# Designing a minibinder for an Ixodes xylosyltransferase

The target is UDP-D-xylose:beta-D-glucoside alpha-1,3-D-xylosyltransferase from Ixodes, possibly a single domain of it.

Target sequence: MLPNEDAVLYVDSDIVFLRPVEELWSYLGAMDSQQMVAMAPHAEDANVSAYTRYAKHPFVLPYGVNAGLMLMNLTRMRNFAWESRLEPMYEKYNRPFGDQALVNIVFHFFPEKLMMLSCKWNFRRLTSFVESTCGGDTPALVHGTGHSFTLPQKMPAIRAVFLSMLKVYGRAV

Starting binder: MTEEERRLKRALEIVLRESTDPEQRAIAAQYYALMESPKLRVIPAGDFEVRDPRLIFEGGLIIPRR

Every structure and effect described here is a prediction, and none rests on a binding measurement.

## The binder's fourth strand and second helix

Problem: In step 1, how does the starting binder respond to E58D, G59K, I63L and P64K?

Solution: The set is predicted to be highly deleterious. Originally, binder E58 hydrogen-bonds with target Y10 and S13, I63 lies against target E5 and V8, and P64 against target W25. The variant cannot be placed reliably, so no single substitution can be blamed.

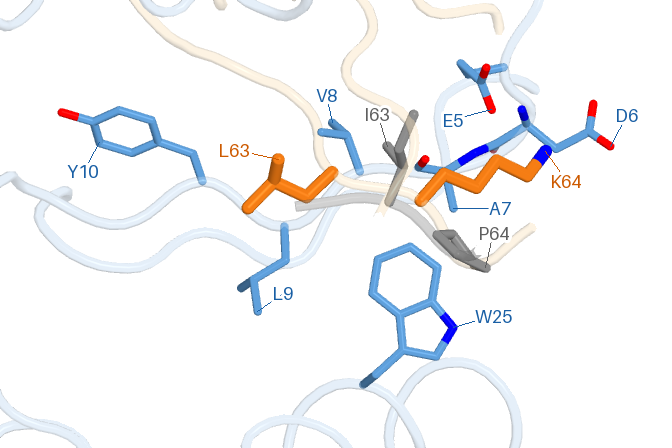
I63L and P64K overlaid on the earlier pose near target E5, V8 and W25, with old side chains gray, new ones orange and target residues blue. Here and below, any dashes link polar atoms that lie close in one sampled model; the description keeps to bonds found in a majority of the models.

Problem: What do Q30N, F57M and P64L do in step 2?

Solution: This variant is expected to be a much stronger binder and becomes the current lead. On the second helix, the shorter amide of N30 still meets target V16 and adds a hydrogen bond to the target F17 backbone. M57 keeps a backbone bond to target S13, while L64 trades target W25 for E5 and V8. The pose also shifts, so credit cannot be divided.

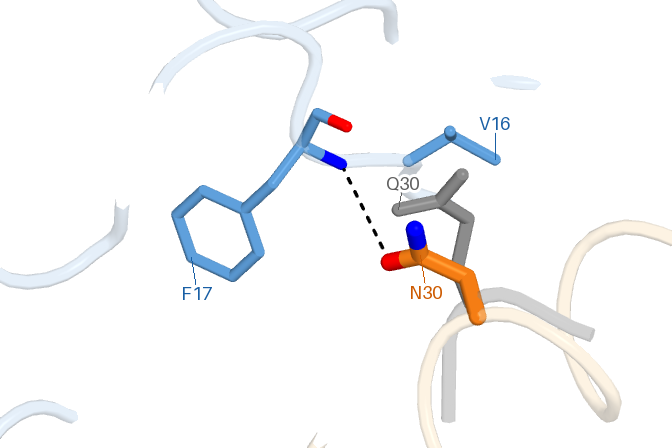
Q30N beside target V16 and F17.

Problem: Step 3 introduces E4F, Y31G and R41V. What follows?

Solution: The result is far inferior by the score, and its pose is uncertain. Binder E4 had no stable contact, but Y31 leaned on target V11 and bonded to the target D12 backbone, and R41 formed a salt bridge with target E5. Losing the ring or the charge could be responsible.

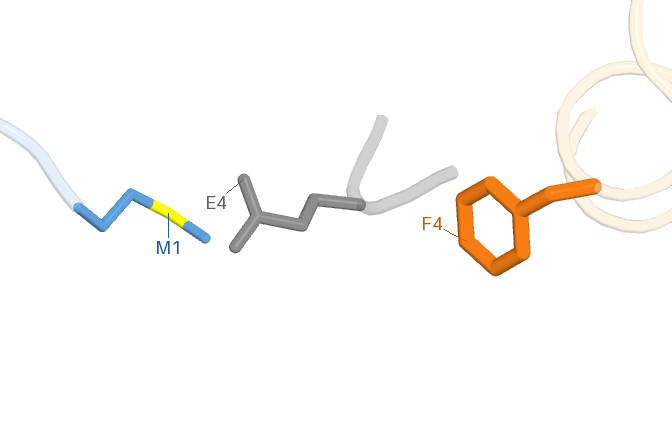
E4F overlaid on the earlier pose near target M1.

Problem: How do Y31M, G59S and R65I fare in step 4?

Solution: They are predicted to be strongly deleterious. In a shifted pose, M31 meets target S13 but gives up the tyrosine's contacts with target V11 and D12. S59 loses glycine's backbone bonds to target S13. Terminal I65 adds contact with target E22, apparently too little to compensate.

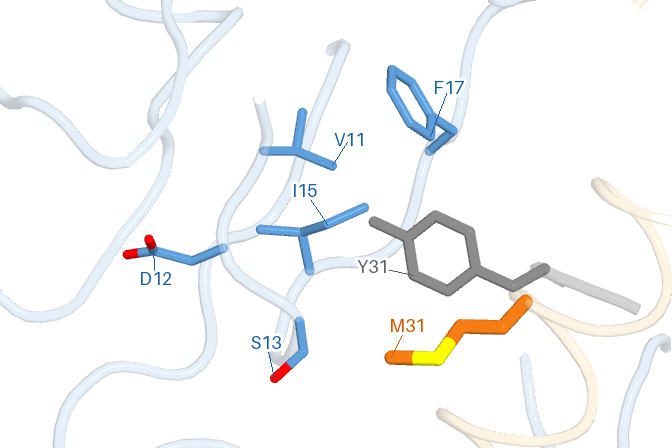
Y31M near target V11, D12 and S13.

Problem: What about Y31W, K39R and P53G in step 5?

Solution: The combination is predicted to be beneficial and becomes the current lead. W31 spreads across target V11, S13 and I15 and bonds to the target S13 backbone. Since neither R39 nor G53 has a steady contact, the broad indole with its hydrogen-bond donor is the likeliest contributor, though it is not tested alone.

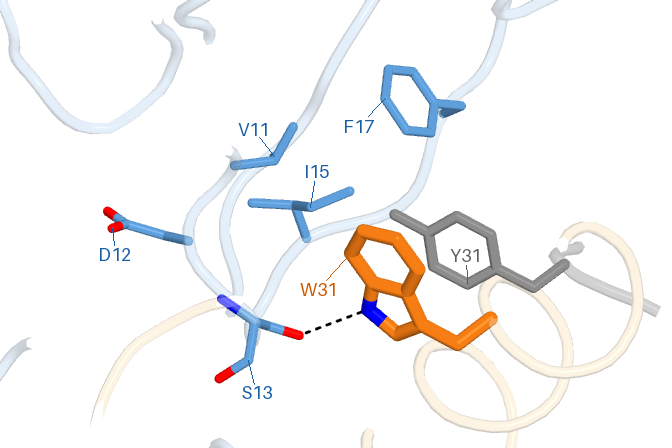
Y31W near target V11, S13 and I15.

## Contacts around target S13, V16 and F149

Problem: Step 6 combines N30L, M57E, E58P and G59S. How does it compare?

Solution: A much weaker binder is expected. The pose moves, and L30, which has no amide, leaves target V16 and the F17 backbone for target M165. E57 loses the contacts that methionine makes with target F149 in the current lead. P58 gains bonds to target S13 and S59 meets target Y10, seemingly without offsetting the losses.

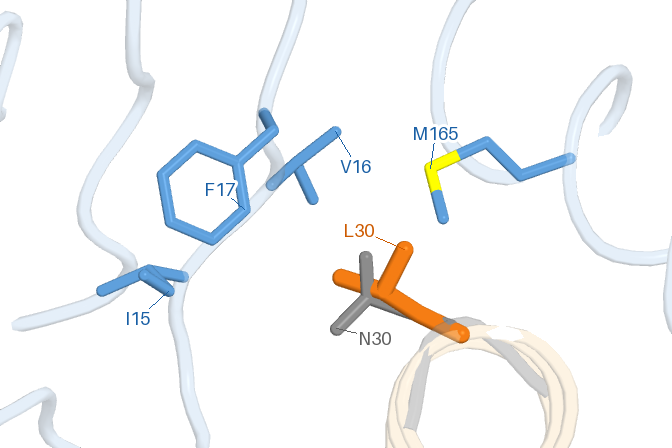
N30L near target V16, F17 and M165, with the old binder overlaid on the new pose.

Problem: What happens with L55S, L61R and L64I in step 7?

Solution: The variant is inferior by the score. Small, polar S55 loses leucine's hydrophobic contact with target F149, a plausible cost. R61 keeps its backbone pairing with target V11 and reaches target S13, while I64 exchanges target V8 for E5.

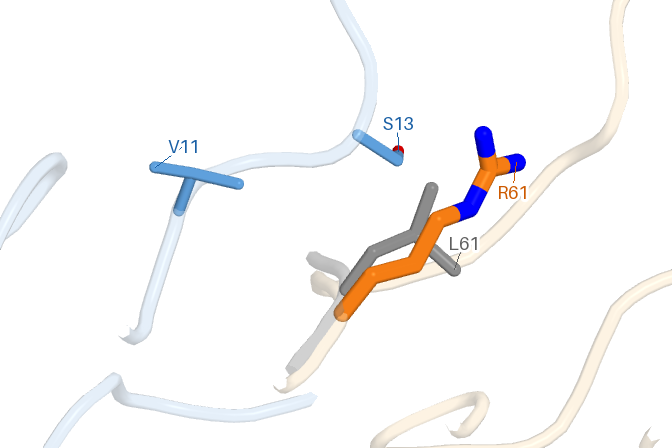
L61R beside target V11 and S13.

Problem: How does the current lead take N30V, I43L and I56L in step 8?

Solution: The predicted effect is severely deleterious. V30 only grazes target V16 and cannot replace the amide's bond to the target F17 backbone. L43, like the isoleucine before it, makes no steady contact, and L56 gains target L151, so suspicion falls mainly on binder position 30.

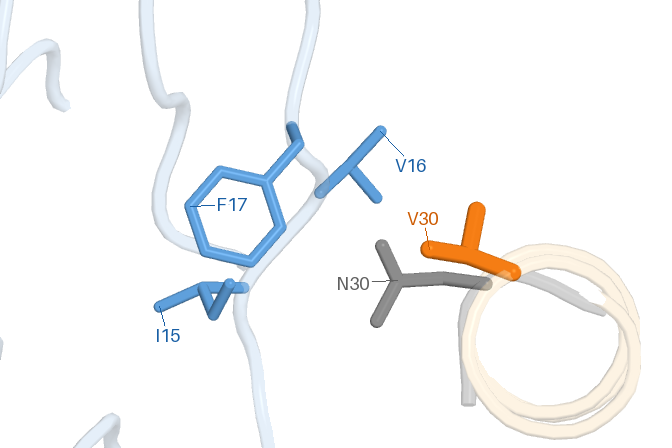
N30V near target I15, V16 and F17.

Problem: Step 9 brings E23K, I43M, G59A and G60Y. What is the effect?

Solution: The design is superior by the score and becomes the current lead. On the second helix, K23 replaces glutamate's bonds to target T145 with one to the target G144 backbone, and lies along target F149. In the fourth strand, A59 meets target Y10, while Y60 pairs with the target V11 backbone and covers target S13. M43 only brushes target L2. As the pose shifts, binder W31 reaches target F17 and bonds to the target I15 backbone. Any of these changes may contribute.

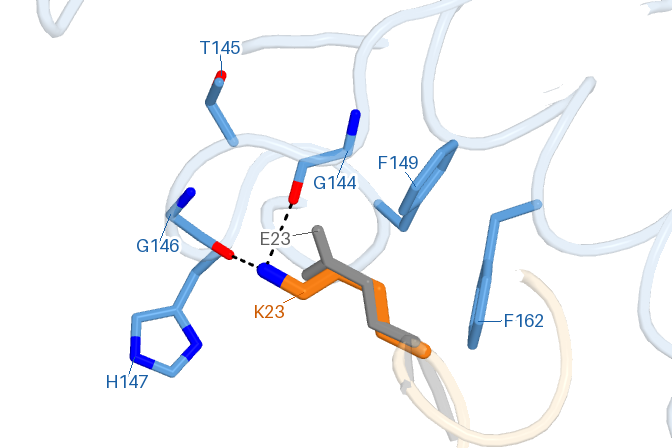
E23K near target G144, T145 and F149, with the old binder overlaid on the new pose.

## The hydrophobic patch at target L9, F17 and V21

Problem: What do P22L, A26G and I62E bring in step 10?

Solution: The variant is expected to bind far more weakly. Binder I62 pairs with the target L9 backbone and nestles among target L9, F17 and V21. E62 loses all of this and meets target W25 in a shifted pose, probably because a carboxylate suits the greasy patch poorly. L22 and G26 hardly reach the target, though glycine may loosen the helix.

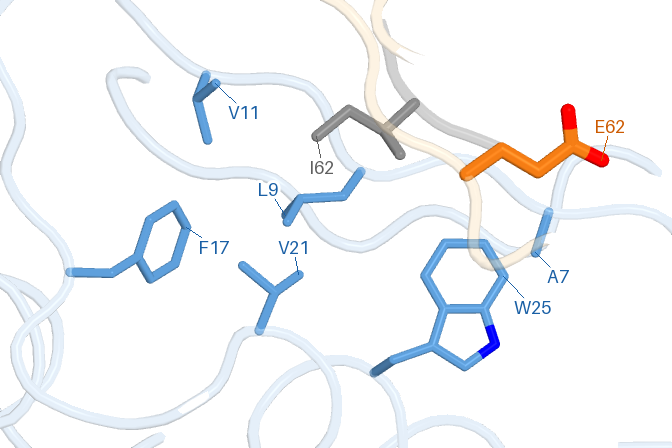
I62E near target L9, F17, V21 and W25.

Problem: In step 11, how do K23E, R39M, A59L and I62M perform?

Solution: Together they are far inferior by the score. M39 loses the salt bridge that R39 now makes with target E22. M62 keeps the strand pairing but swaps target V21 for V11, and L59 moves from target Y10 to D12. E23 finds new bonds to the target H147 and S148 backbones, so the contacts explain the large drop only partly.

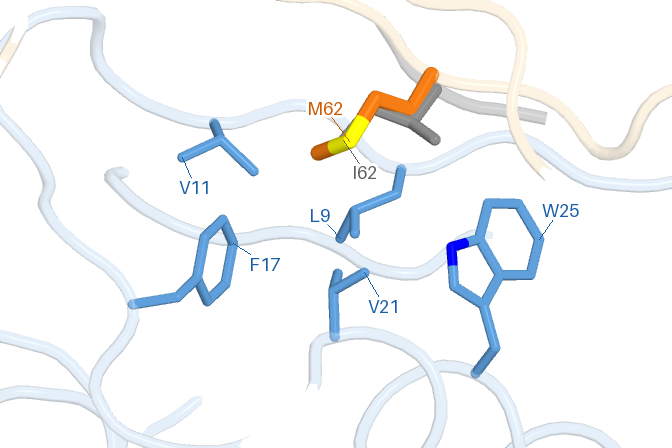
I62M among target L9, V11, F17 and V21.

Problem: Step 12 applies L16D, E58Y, Y60Q and I62L. What results?

Solution: The set is predicted to be very deleterious. D16, on the first helix, loses leucine's contact with target V173. Binder positions 58, 60 and 62 lose their backbone pairing with target S13, V11 and L9. Q60 bonds to target Y10 and D12, and L62 moves to target V8 and Y10, suggesting that the strand has slipped out of alignment.

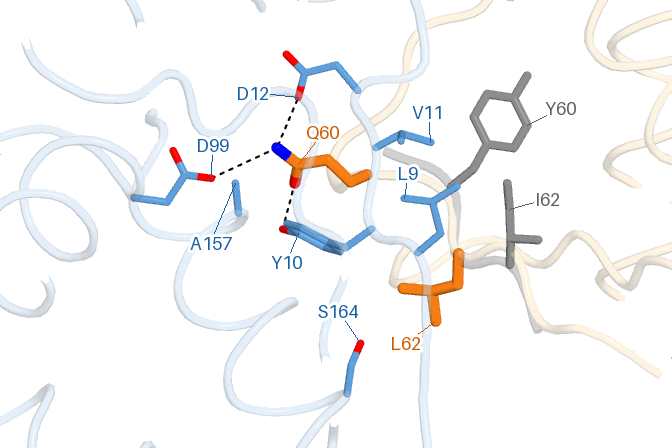
I62L and Y60Q near target L9, Y10, V11 and D12, with the old binder overlaid on the new pose.

Problem: How does the second helix respond to I27F, A29D and W31F in step 13?

Solution: A far weaker binder is expected. F27 leaves target D14 and V16 for S13, and D29 loses alanine's contact with target Y169. F31 keeps none of tryptophan's contacts with target V11, I15 and F17. Its ring is smaller and has no hydrogen-bond donor, which may both matter.

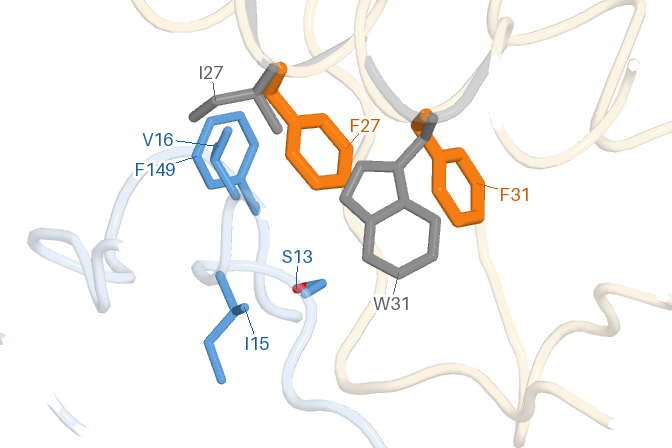
I27F and W31F near target S13, I15 and V16, with the old binder overlaid on the new pose.

Problem: What comes of N30W, M43Y and I62Y in step 14?

Solution: The design is greatly inferior by the score and has no dependable pose. Binder N30 sat against target V16 and I62 in the hydrophobic patch, so large rings may crowd either site. M43 was only marginally in contact.

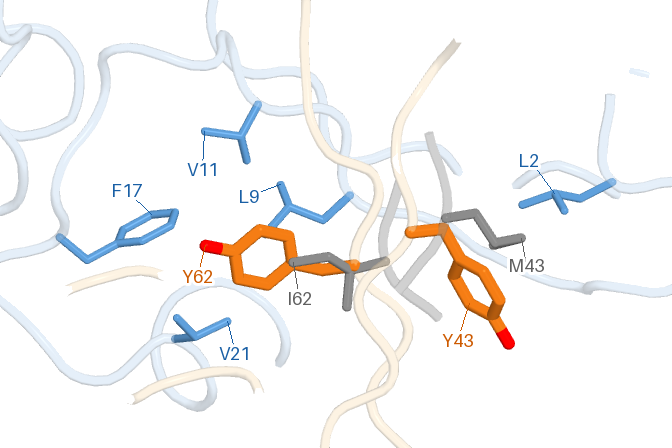
I62Y and M43Y near target L2, L9, F17 and V21.

## Side chains along the helix and strand

Problem: Step 15 makes K23R, L61I and I62A. How does it fare?

Solution: It is predicted to be deleterious. R23 reproduces lysine's contacts with target G144 and F149, and I61 exchanges target Y10 for L2. A62 retains the pairing with target L9 but no longer reaches target F17 or V21, probably leaving the patch underfilled.

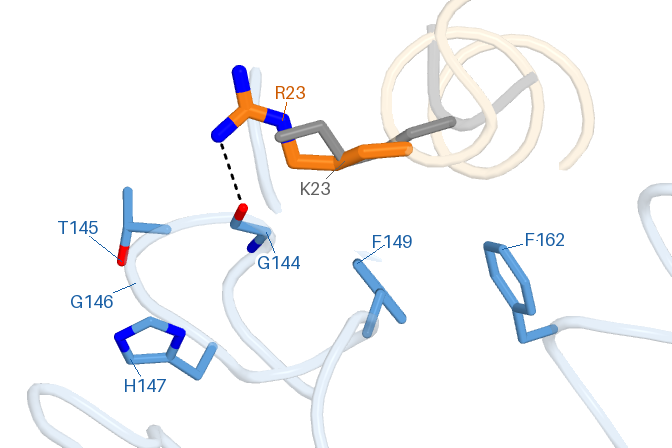
K23R beside target G144 and F149.

Problem: What is the effect of W31Q, M43Y and E58D in step 16?

Solution: This variant is expected to be a weaker binder. Q31 preserves the bond to the target I15 backbone but loses target V11 and F17, suggesting that the ring's surface matters too. D58 keeps its backbone pairing with target S13 while dropping another bond to it, and Y43 makes no steady contact.

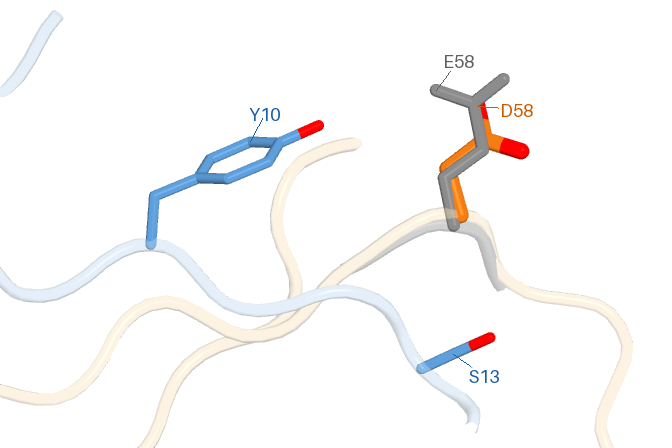
E58D near target Y10 and S13.

Problem: How does the fourth strand take Y60R, I62R and I63W in step 17?

Solution: The prediction is strongly deleterious, with no trustworthy pose. Binder Y60 and I62 paired with target V11 and L9, and I63 touched target E5, V8 and W25. Two positive charges and a bulky ring plausibly disrupt this largely nonpolar seam.

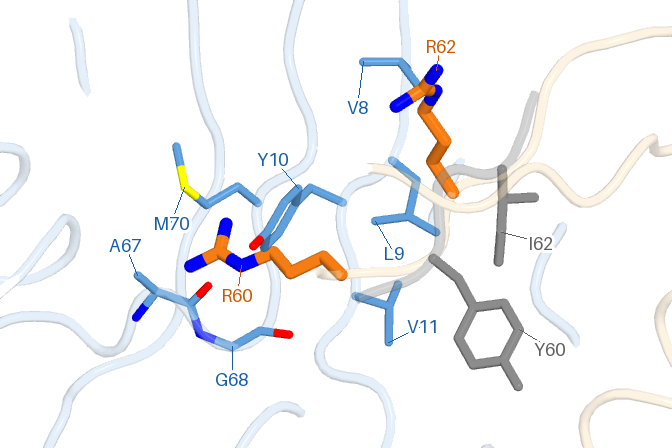
Y60R and I62R overlaid on the earlier pose near target L9, Y10 and V11.

Problem: Step 18 introduces A26F, A29F, M43I and A59M. What happens?

Solution: The variant is inferior by the score. F26 gains target V16, F149, F162 and M165, F29 adds target M165, and M59 extends to target V11 and D12. I43 stays clear of the target. However, binder I62 loses target V21, and I63 loses target V8 and W25. The added bulk may lift the strand from its seat.

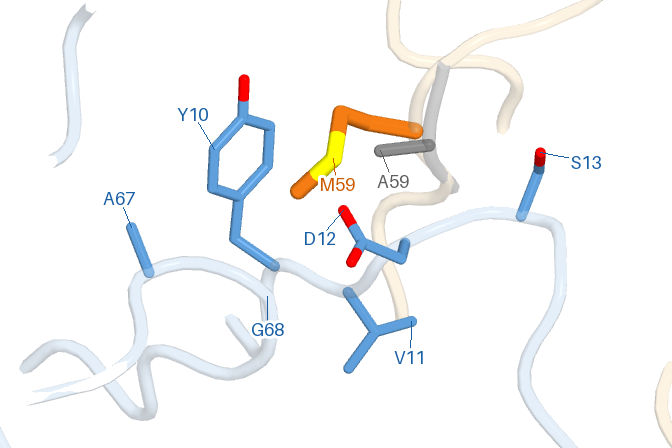
A59M beside target Y10, V11 and D12.

Problem: What do K23L, L34Y, A45D and I62W do in step 19?

Solution: They are predicted to be highly deleterious. L23 loses lysine's bond to target G144 and its contact with target F149. Y34 keeps target F17 and V21, and D45 adds a bond to target Y10. In the shifted pose, W62 abandons the patch and the pairing with target L9 for target M1, L2, V8 and Y10, possibly the main cost.

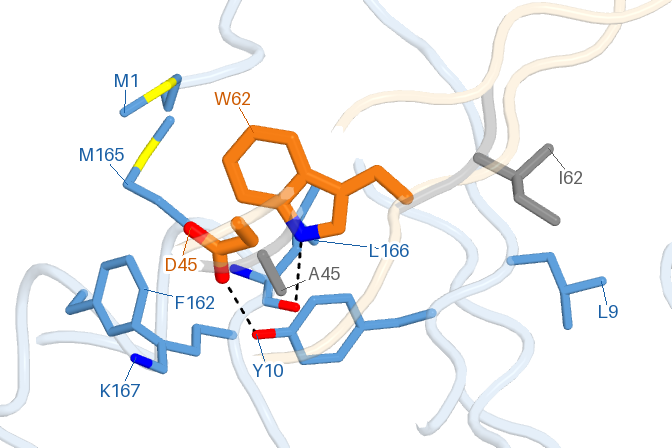
I62W and A45D near target M1, L9 and Y10, with the old binder overlaid on the new pose.

## What the target wants from a binder

The best design comes from step 9 and carries the substitutions of steps 2, 5 and 9. It is expected to be a much stronger binder than the starting design, and its interface is modelled with confidence.

Final binder: MTEEERRLKRALEIVLRESTDPKQRAIAANWYALMESPRLRVMPAGDFEVRDGRLIMEAYLIILRR

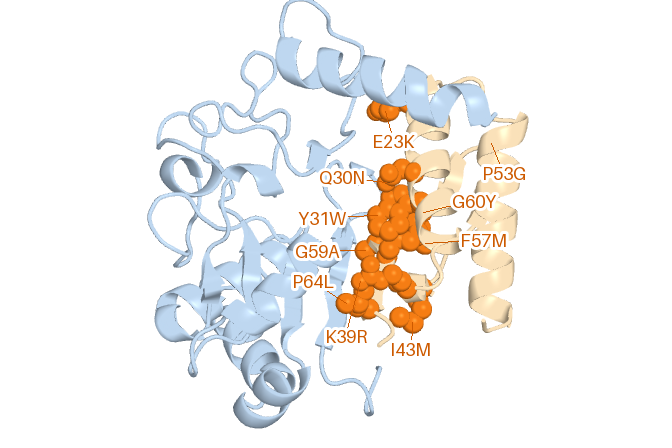
The final complex, with the target pale blue, the binder pale orange and side chains that differ from the start as orange spheres.

Substitutions always come in groups, so preferences at single positions are inferences. The predictions favor a binder strand whose backbone at positions 58, 60 and 62 pairs with target S13, V11 and L9. Isoleucine suits binder position 62, where it fills the patch at target L9, F17 and V21. Every variant that replaces it falls behind, even with leucine or methionine. Along the same strand, the favored pattern is small A59, aromatic Y60 and aliphatic residues at 61, 63 and 64.

On the second helix, the predictions favor W31, which combines a broad nonpolar face with a hydrogen-bond donor, and compact, polar N30 beside target V16. Binder I27 and L34 add hydrophobic contact. At the margins, binder K23 bonds to target G144 and R39 forms a salt bridge with target E22.

The predictions argue against charge or large rings at binder position 62, smaller side chains at 31, hydrophobic replacements at 30, and extra bulk that gains contacts while unseating the strand.